The starting design is a 113-residue nanobody modelled against a helical face of an RNA polymerase sigma-70 factor (ECF subfamily) from the Terrabacteria group. All structures and outcomes here are computed predictions, with no experiment behind them.

Target: MNEKKAIKALKRGNTDALEWLIERYAGYVNTIIYNIIGYAMAVPDIEEVVSDVFLALWDNAVKVEPDKLKAYLGSIARNKAKNKLRELVKETPIEENMILISAGTPESTVLANEQTAHVKSAILAMELPDREIFLRHYYYYQGVSKIAEEMDMNVSTVKTHLARGRQKLKSILQ

Starting binder: DVQLQASGGGSVQAGGSLRLSCVASQNISSLVAIGWYRQVPGSQRERVALILKKLIVYAGSVEGRFTISRDNAKNSIYLQMNNLKPEDSAVYYCRAYGSGSYWGQGTQVTVSS

Here is the predicted structure of the unmutated complex.
Amino acid sequence: MNEKKAIKALKRGNTDALEWLIERYAGYVNTIIYNIIGYAMAVPDIEEVVSDVFLALWDNAVKVEPDKLKAYLGSIARNKAKNKLRELVKETPIEENMILISAGTPESTVLANEQTAHVKSAILAMELPDREIFLRHYYYYQGVSKIAEEMDMNVSTVKTHLARGRQKLKSILQ
Amino acid sequence: DVQLQASGGGSVQAGGSLRLSCVASQNISSLVAIGWYRQVPGSQRERVALILKKLIVYAGSVEGRFTISRDNAKNSIYLQMNNLKPEDSAVYYCRAYGSGSYWGQGTQVTVSS
């Protein structure tokens, strides 16, 4: 089984193709979701969103272009994680839970230890100020305005560092 | 179409256990996913447990207390519910995912304090 064959089989309703794709992409999907909601939510919540991503892939298989699957899964993962976070804000006193989770328990990492380690190593290898901006933005979920305020930078400068740093990170992790 | 028949609901005191069963009209090994959902009046259905191929996932509120399982020979899915709490009171539904999404009829679970 290869990815092109798996996508074709998935479109025909082959459930074993979905299982193959889960094994290949669950770590990648988990990393994206953890980076968005891991500060606020425990491992069961993350795993629930991971399963929702693959159910969405199953339901929308006809839309998948063979060379675009990873990007497609990333888009689904980000959207579902953001929706999950919005639900939490409506239903619980978020401030207390955020403080407790942001105290840095790494036990919420589940399927993507190797990918998480590669991404984290690449960010930790960045020079300042990029390293600090990326840690604040992607691991501590600070908005650009808050980062700019706390690091005594213009908002436009923080945006530029994020854009350039993403290009560097993308080339290192390819 | 998949037809699903859920059963095993009832009344139990807090701390007690119940086992829900769901019988499917076709081979459950051919389905992509099978799960249990619950609903209290006035709320949306929430997913409690899911078997998605090799993945087994639970809602955080039931982790460690509920166990989903299946018996392919009997085309049956089970939910073992231990250490039940009053907030677990709901109508429980099984759901199958295949070419479409199919729901069983609900079974009432009532947990008294």

Numbering is sequential along each chain, not an antibody scheme. The binder's CDR2 supplies much of the contact: L50, L52, L55 and V57 lie across target I22, E47, S51 and L55. Binder K53 hydrogen-bonds to target T15 and forms a salt bridge with D16, while binder K54 pairs with target E19 and E23.

In CDR1, V32 rests against target T15, L18 and W58. In CDR3, Y97 meets target L55, and the G98 backbone hydrogen-bonds to target W58. From the framework, R47 reaches target E48, S51 and D52, and E63 touches target P44.

## Variant 1

What does V32->P/K54->S/G98->S do to the starting design?

Result: Predicted affinity rises, and this becomes the best design so far. Binder S54 trades the lysine's salt bridges for backbone and side-chain hydrogen bonds to target E19. P32 gives up target L18, while binder K53 leaves target D16 and settles against L18 and I22. S98 keeps the backbone bond to target W58. A closer CDR2 fit may outweigh the lost charge pairs, but no single edit can be credited.

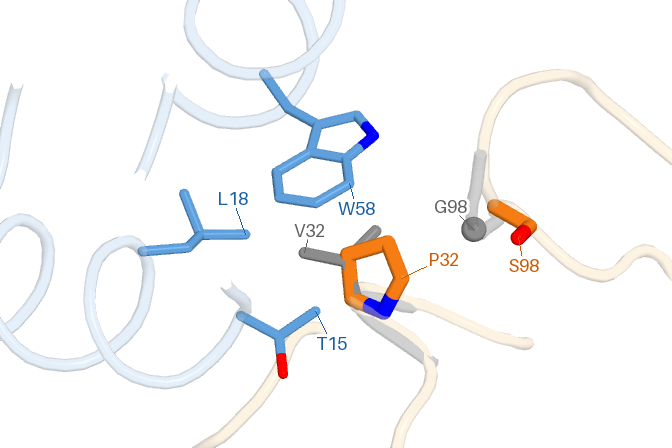
V32->P and G98->S near target T15, L18 and W58, with the old binder laid onto the new pose, old side chains gray, new ones orange and target residues blue. These views use one predicted model apiece and draw its polar contacts as dashes; a bond that most other predictions lack is treated as absent in the text.

## Variant 2

With those edits carried forward, how does A33->F/L50->F/K53->R fare?

Result: Computed binding goes down sharply, and the pose changes. Binder residue 53 leaves the patch around target T15 to form salt bridges with E48 and D52. F33 lands on target E19 and I22, and F50 loses the leucine's contact with target L55. The larger side chains may not fit the earlier arrangement.

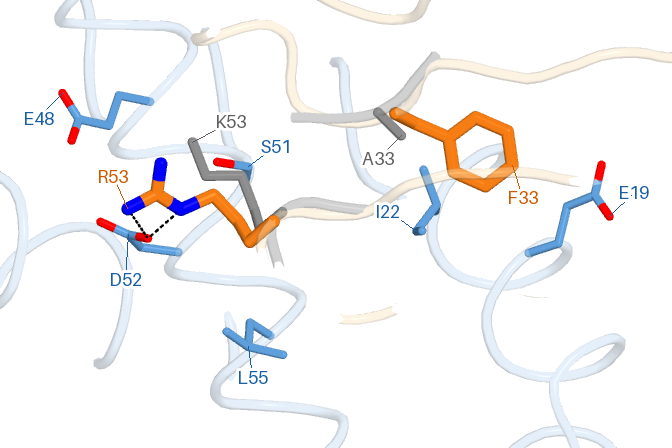
K53->R and A33->F near target E19, I22, E48 and D52, with the old binder laid onto the new pose.

## Variant 3

What follows from A33->I/L50->R?

Result: The pair is predicted to be harmless, but brings no gain and is not kept. I33 meets target L55 more fully than alanine does. R50 bonds to target S51 and D52, while binder R47 loses those same bonds, so one arginine appears simply to replace another.

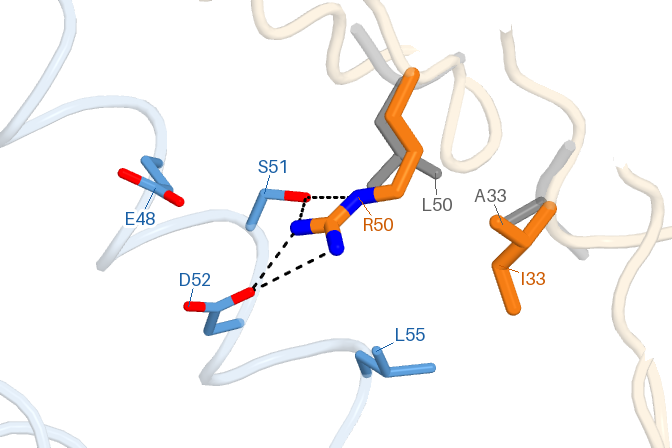
L50->R and A33->I beside target E48, S51, D52 and L55.

## Variant 4

How does A59->M/S99->R compare with the best design so far?

Result: Computed binding goes up, and both edits are carried forward. M59 loses alanine's faint contact with target E48, R99 only grazes target R12, and binder E63 now sits near the like-charged target E47. These contacts do not explain the gain.

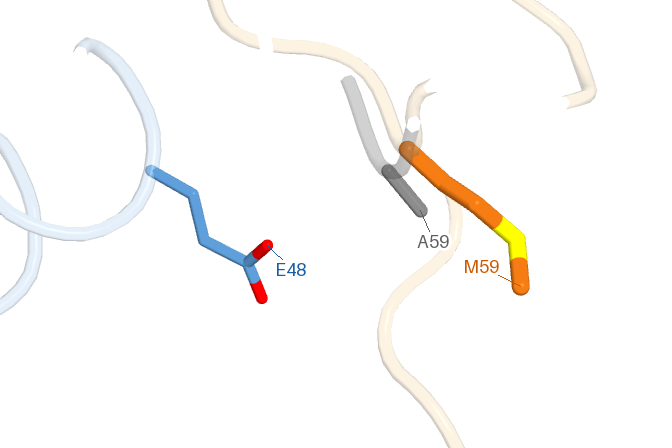
A59->M shown with target E48.

## Variant 5

What is the effect of L55->Q/Y97->F?

Result: Predicted affinity falls steeply. Binder Q55 loses the leucine's contact with target I22, whereas F97 still meets target L55. Binder K53 also slips off target L18 and I22, and S54 loses its backbone bond to target E19. A polar group at a hydrophobic contact plausibly loosens CDR2, though removing the tyrosine hydroxyl may contribute.

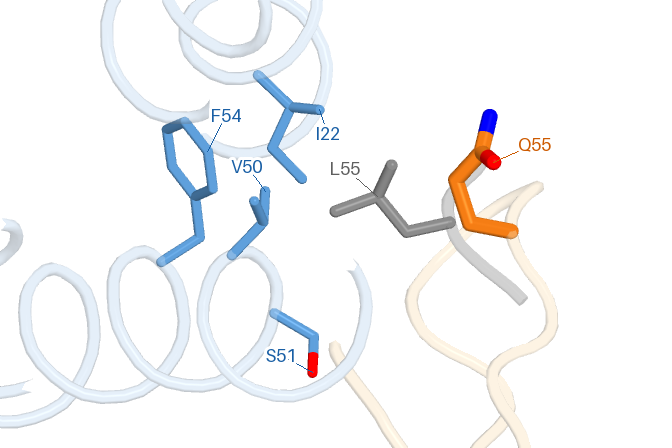
Binder L55->Q with target I22, V50, S51 and F54.

## Variant 6

What happens with S30->A/L31->A in CDR1?

Result: The edits are predicted to be harmful. Both original residues only brush target T15, and A31 loses even that. Binder K53 regains its salt bridge to target D16, and R99 bonds to the backbone of target K11, so the contacts offer no clear reason for the decline.

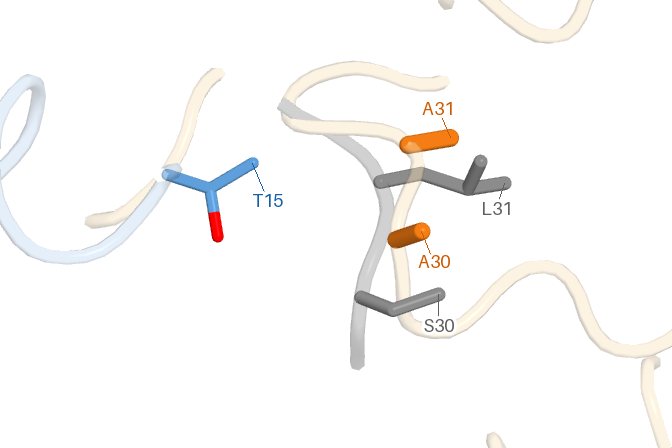
S30->A and L31->A with target T15.

## Variant 7

How does the binder respond to K53->R/S54->I/L55->A in CDR2?

Result: Computed binding goes far down, and no reliable pose emerges. The original trio covers target T15, L18, E19 and I22. Isoleucine cannot make serine's side-chain hydrogen bond, and alanine has less reach than leucine, either of which could matter.

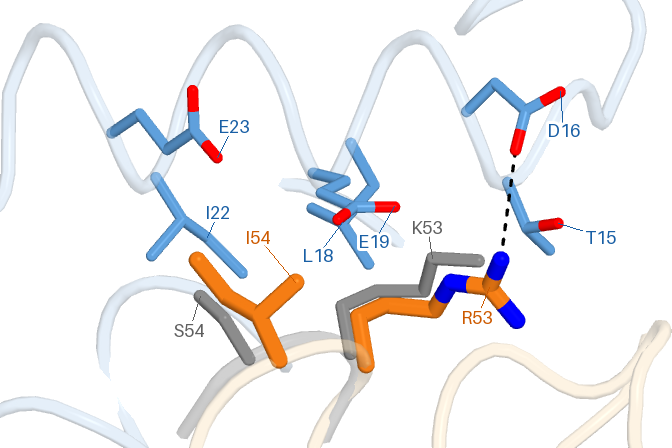
K53->R and S54->I near target T15, L18, E19 and I22.

## Variant 8

What comes of S30->K/A33->Y/L52->V?

Result: Predicted affinity falls greatly, and the binder's placement is uncertain. In the best design so far, L52 nestles among target I22, S51, F54 and L55, while binder S30 and A33 make only glancing contact. Valine may underfill that site, or tyrosine may crowd the interface.

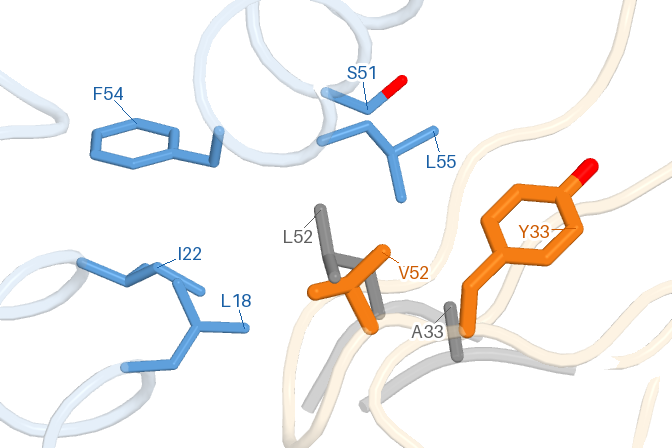
L52->V and A33->Y near target I22, S51, F54 and L55, with the variant laid onto the earlier design's pose.

## Variant 9

Where does L52->T/K53->H/S98->L lead?

Result: This combination is predicted to be very harmful and yields no dependable pose. Threonine is shorter and more polar than leucine, and histidine lacks the flexible chain that lysine lays along target L18 and I22. Lost hydrophobic contact is a possible cause, though the edit beside target W58 may share the blame.

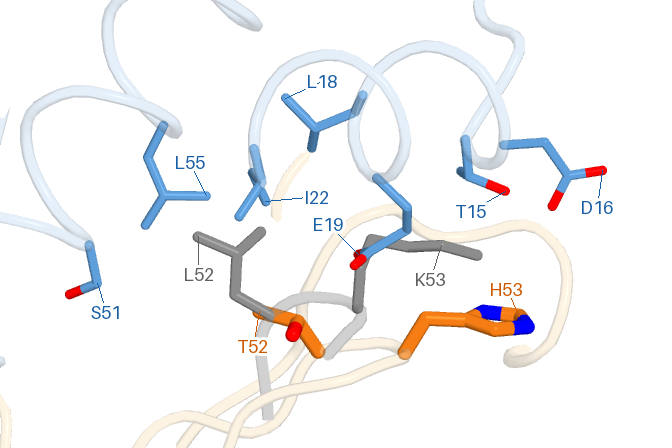
K53->H and L52->T with target T15, E19, I22, S51 and L55.

## Variant 10

What does L52->M/L55->I change?

Result: Computed binding goes down. M52 keeps the leucine's partners and adds target L18, and I55 still touches target I22. However, binder K53 loses target L18 and I22, and S54 loses its backbone bond to target E19. Even similar hydrophobic side chains seem able to displace their neighbours.

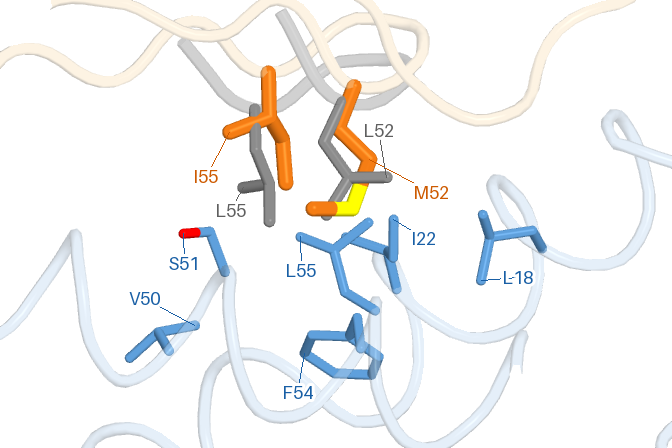
Binder L52->M and L55->I among target L18, I22, S51, F54 and L55.

## Variant 11

How does S30->W/S54->T turn out?

Result: Predicted affinity falls sharply. W30, like the serine before it, only skims target T15. T54 lies against target E19 without either of serine's hydrogen bonds, and binder E63 leaves target P44. Threonine's extra methyl may spoil the bonding geometry, although the tryptophan's effect cannot be separated.

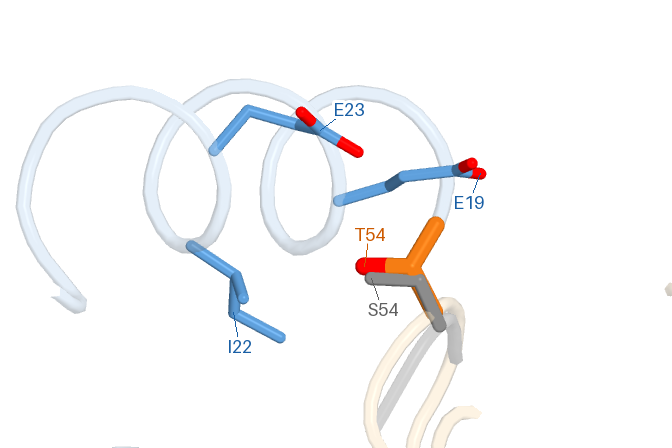
S54->T beside target E19, I22 and E23.

## Variant 12

What is the outcome of S54->Y/Y97->V?

Result: Computed binding goes down by a wide margin, with no settled pose. Tyrosine may be too large for the spot where serine bonds to target E19, and valine may be too short to replace Y97 against target L55.

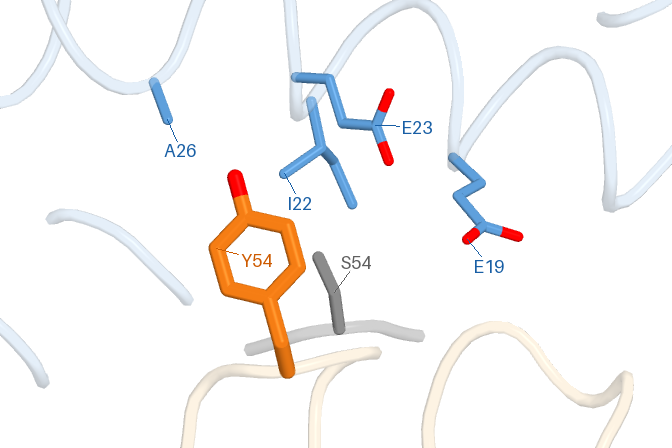
S54->Y with target E19, I22, E23 and A26.

## Variant 13

How does P32->L/L52->Y perform?

Result: The pair is predicted to be strongly harmful, leaving the pose unresolved. It removes a rigid proline from beside target T15 and W58, and puts a bulky ring where leucine fits among target I22, S51, F54 and L55. Either could disturb the fit.

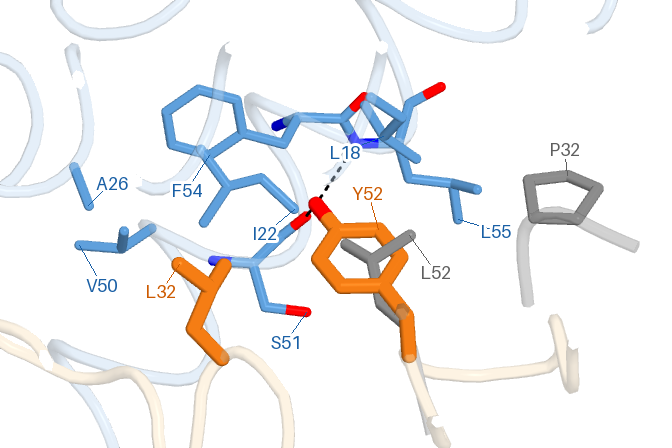
L52->Y and P32->L with target L18, I22, S51, F54 and L55.

## Variant 14

What happens with L50->Y/K53->T?

Result: Predicted affinity falls a long way. Y50 hydrogen-bonds to target S51, which leucine hardly reaches, but binder R47 and V57 shift from that serine toward target E48. T53 keeps target L18 and E19 but loses T15 and I22, and binder S54 loses its backbone bond. The new contacts apparently cannot make up for these losses.

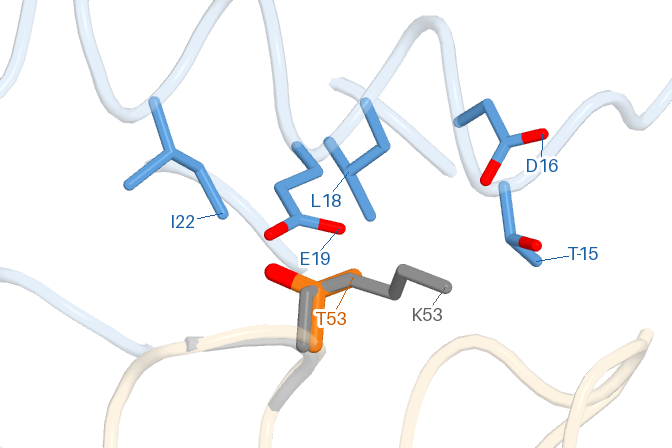
K53->T near target T15, D16, L18, E19 and I22.

## Variant 15

What does S30->T/K53->Y do?

Result: Computed binding goes down heavily, and the binder cannot be placed with confidence. Binder S30 makes little contact, so the likelier cause is the loss of K53, which bonds to target T15 and stretches along L18, E19 and I22. Neither edit is tested alone.

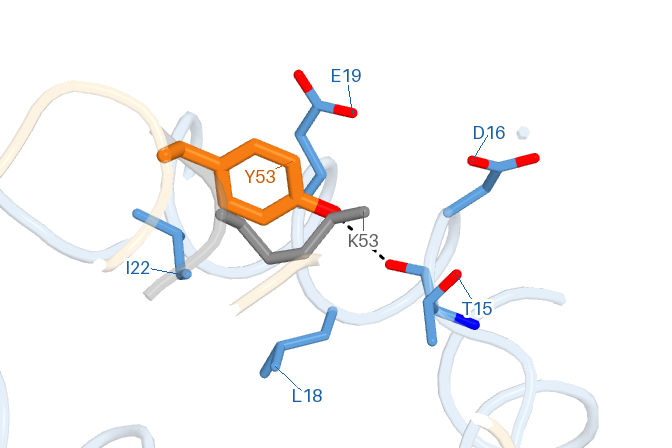
K53->Y near target T15, D16, L18, E19 and I22.

## What the target wants

The best design overall is variant 4, carrying V32->P/K54->S/A59->M/G98->S/S99->R. Its predicted affinity is far above that of the starting design, and its interface is modelled with moderate confidence.

Final binder: DVQLQASGGGSVQAGGSLRLSCVASQNISSLPAIGWYRQVPGSQRERVALILKSLIVYMGSVEGRFTISRDNAKNSIYLQMNNLKPEDSAVYYCRAYSRGSYWGQGTQVTVSS

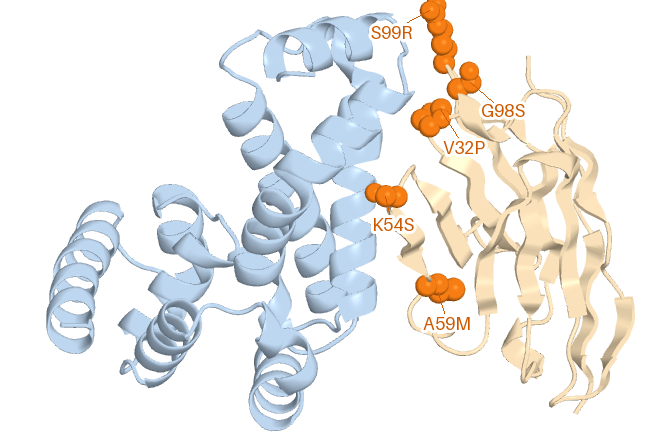
The whole final complex, with the target pale blue, the binder pale orange and side chains that differ from the start as orange spheres.

Because the edits come in groups, preferences at single positions are inferences. The predictions favor a closely fitted CDR2, with leucines at binder positions 52 and 55 covering the hydrophobic patch around target I22. They favor lysine at 53, whose chain lies along that patch while it bonds to target T15, and a small serine at 54 that hydrogen-bonds to target E19.

Around this core, the favored design has P32 and the S98 backbone against target W58, aromatic Y97 on target L55, V57 against target E47 and S51, and R47 bonding to target S51 and D52. Binder M59 and R99 help as a pair for unexplained reasons.

The predictions disfavor combinations that resize the two core leucines or make them polar, replace K53, enlarge S54, or put aromatic rings at binder positions 33 or 50. Added salt bridges do not rescue computed binding when the CDR2 fit is lost.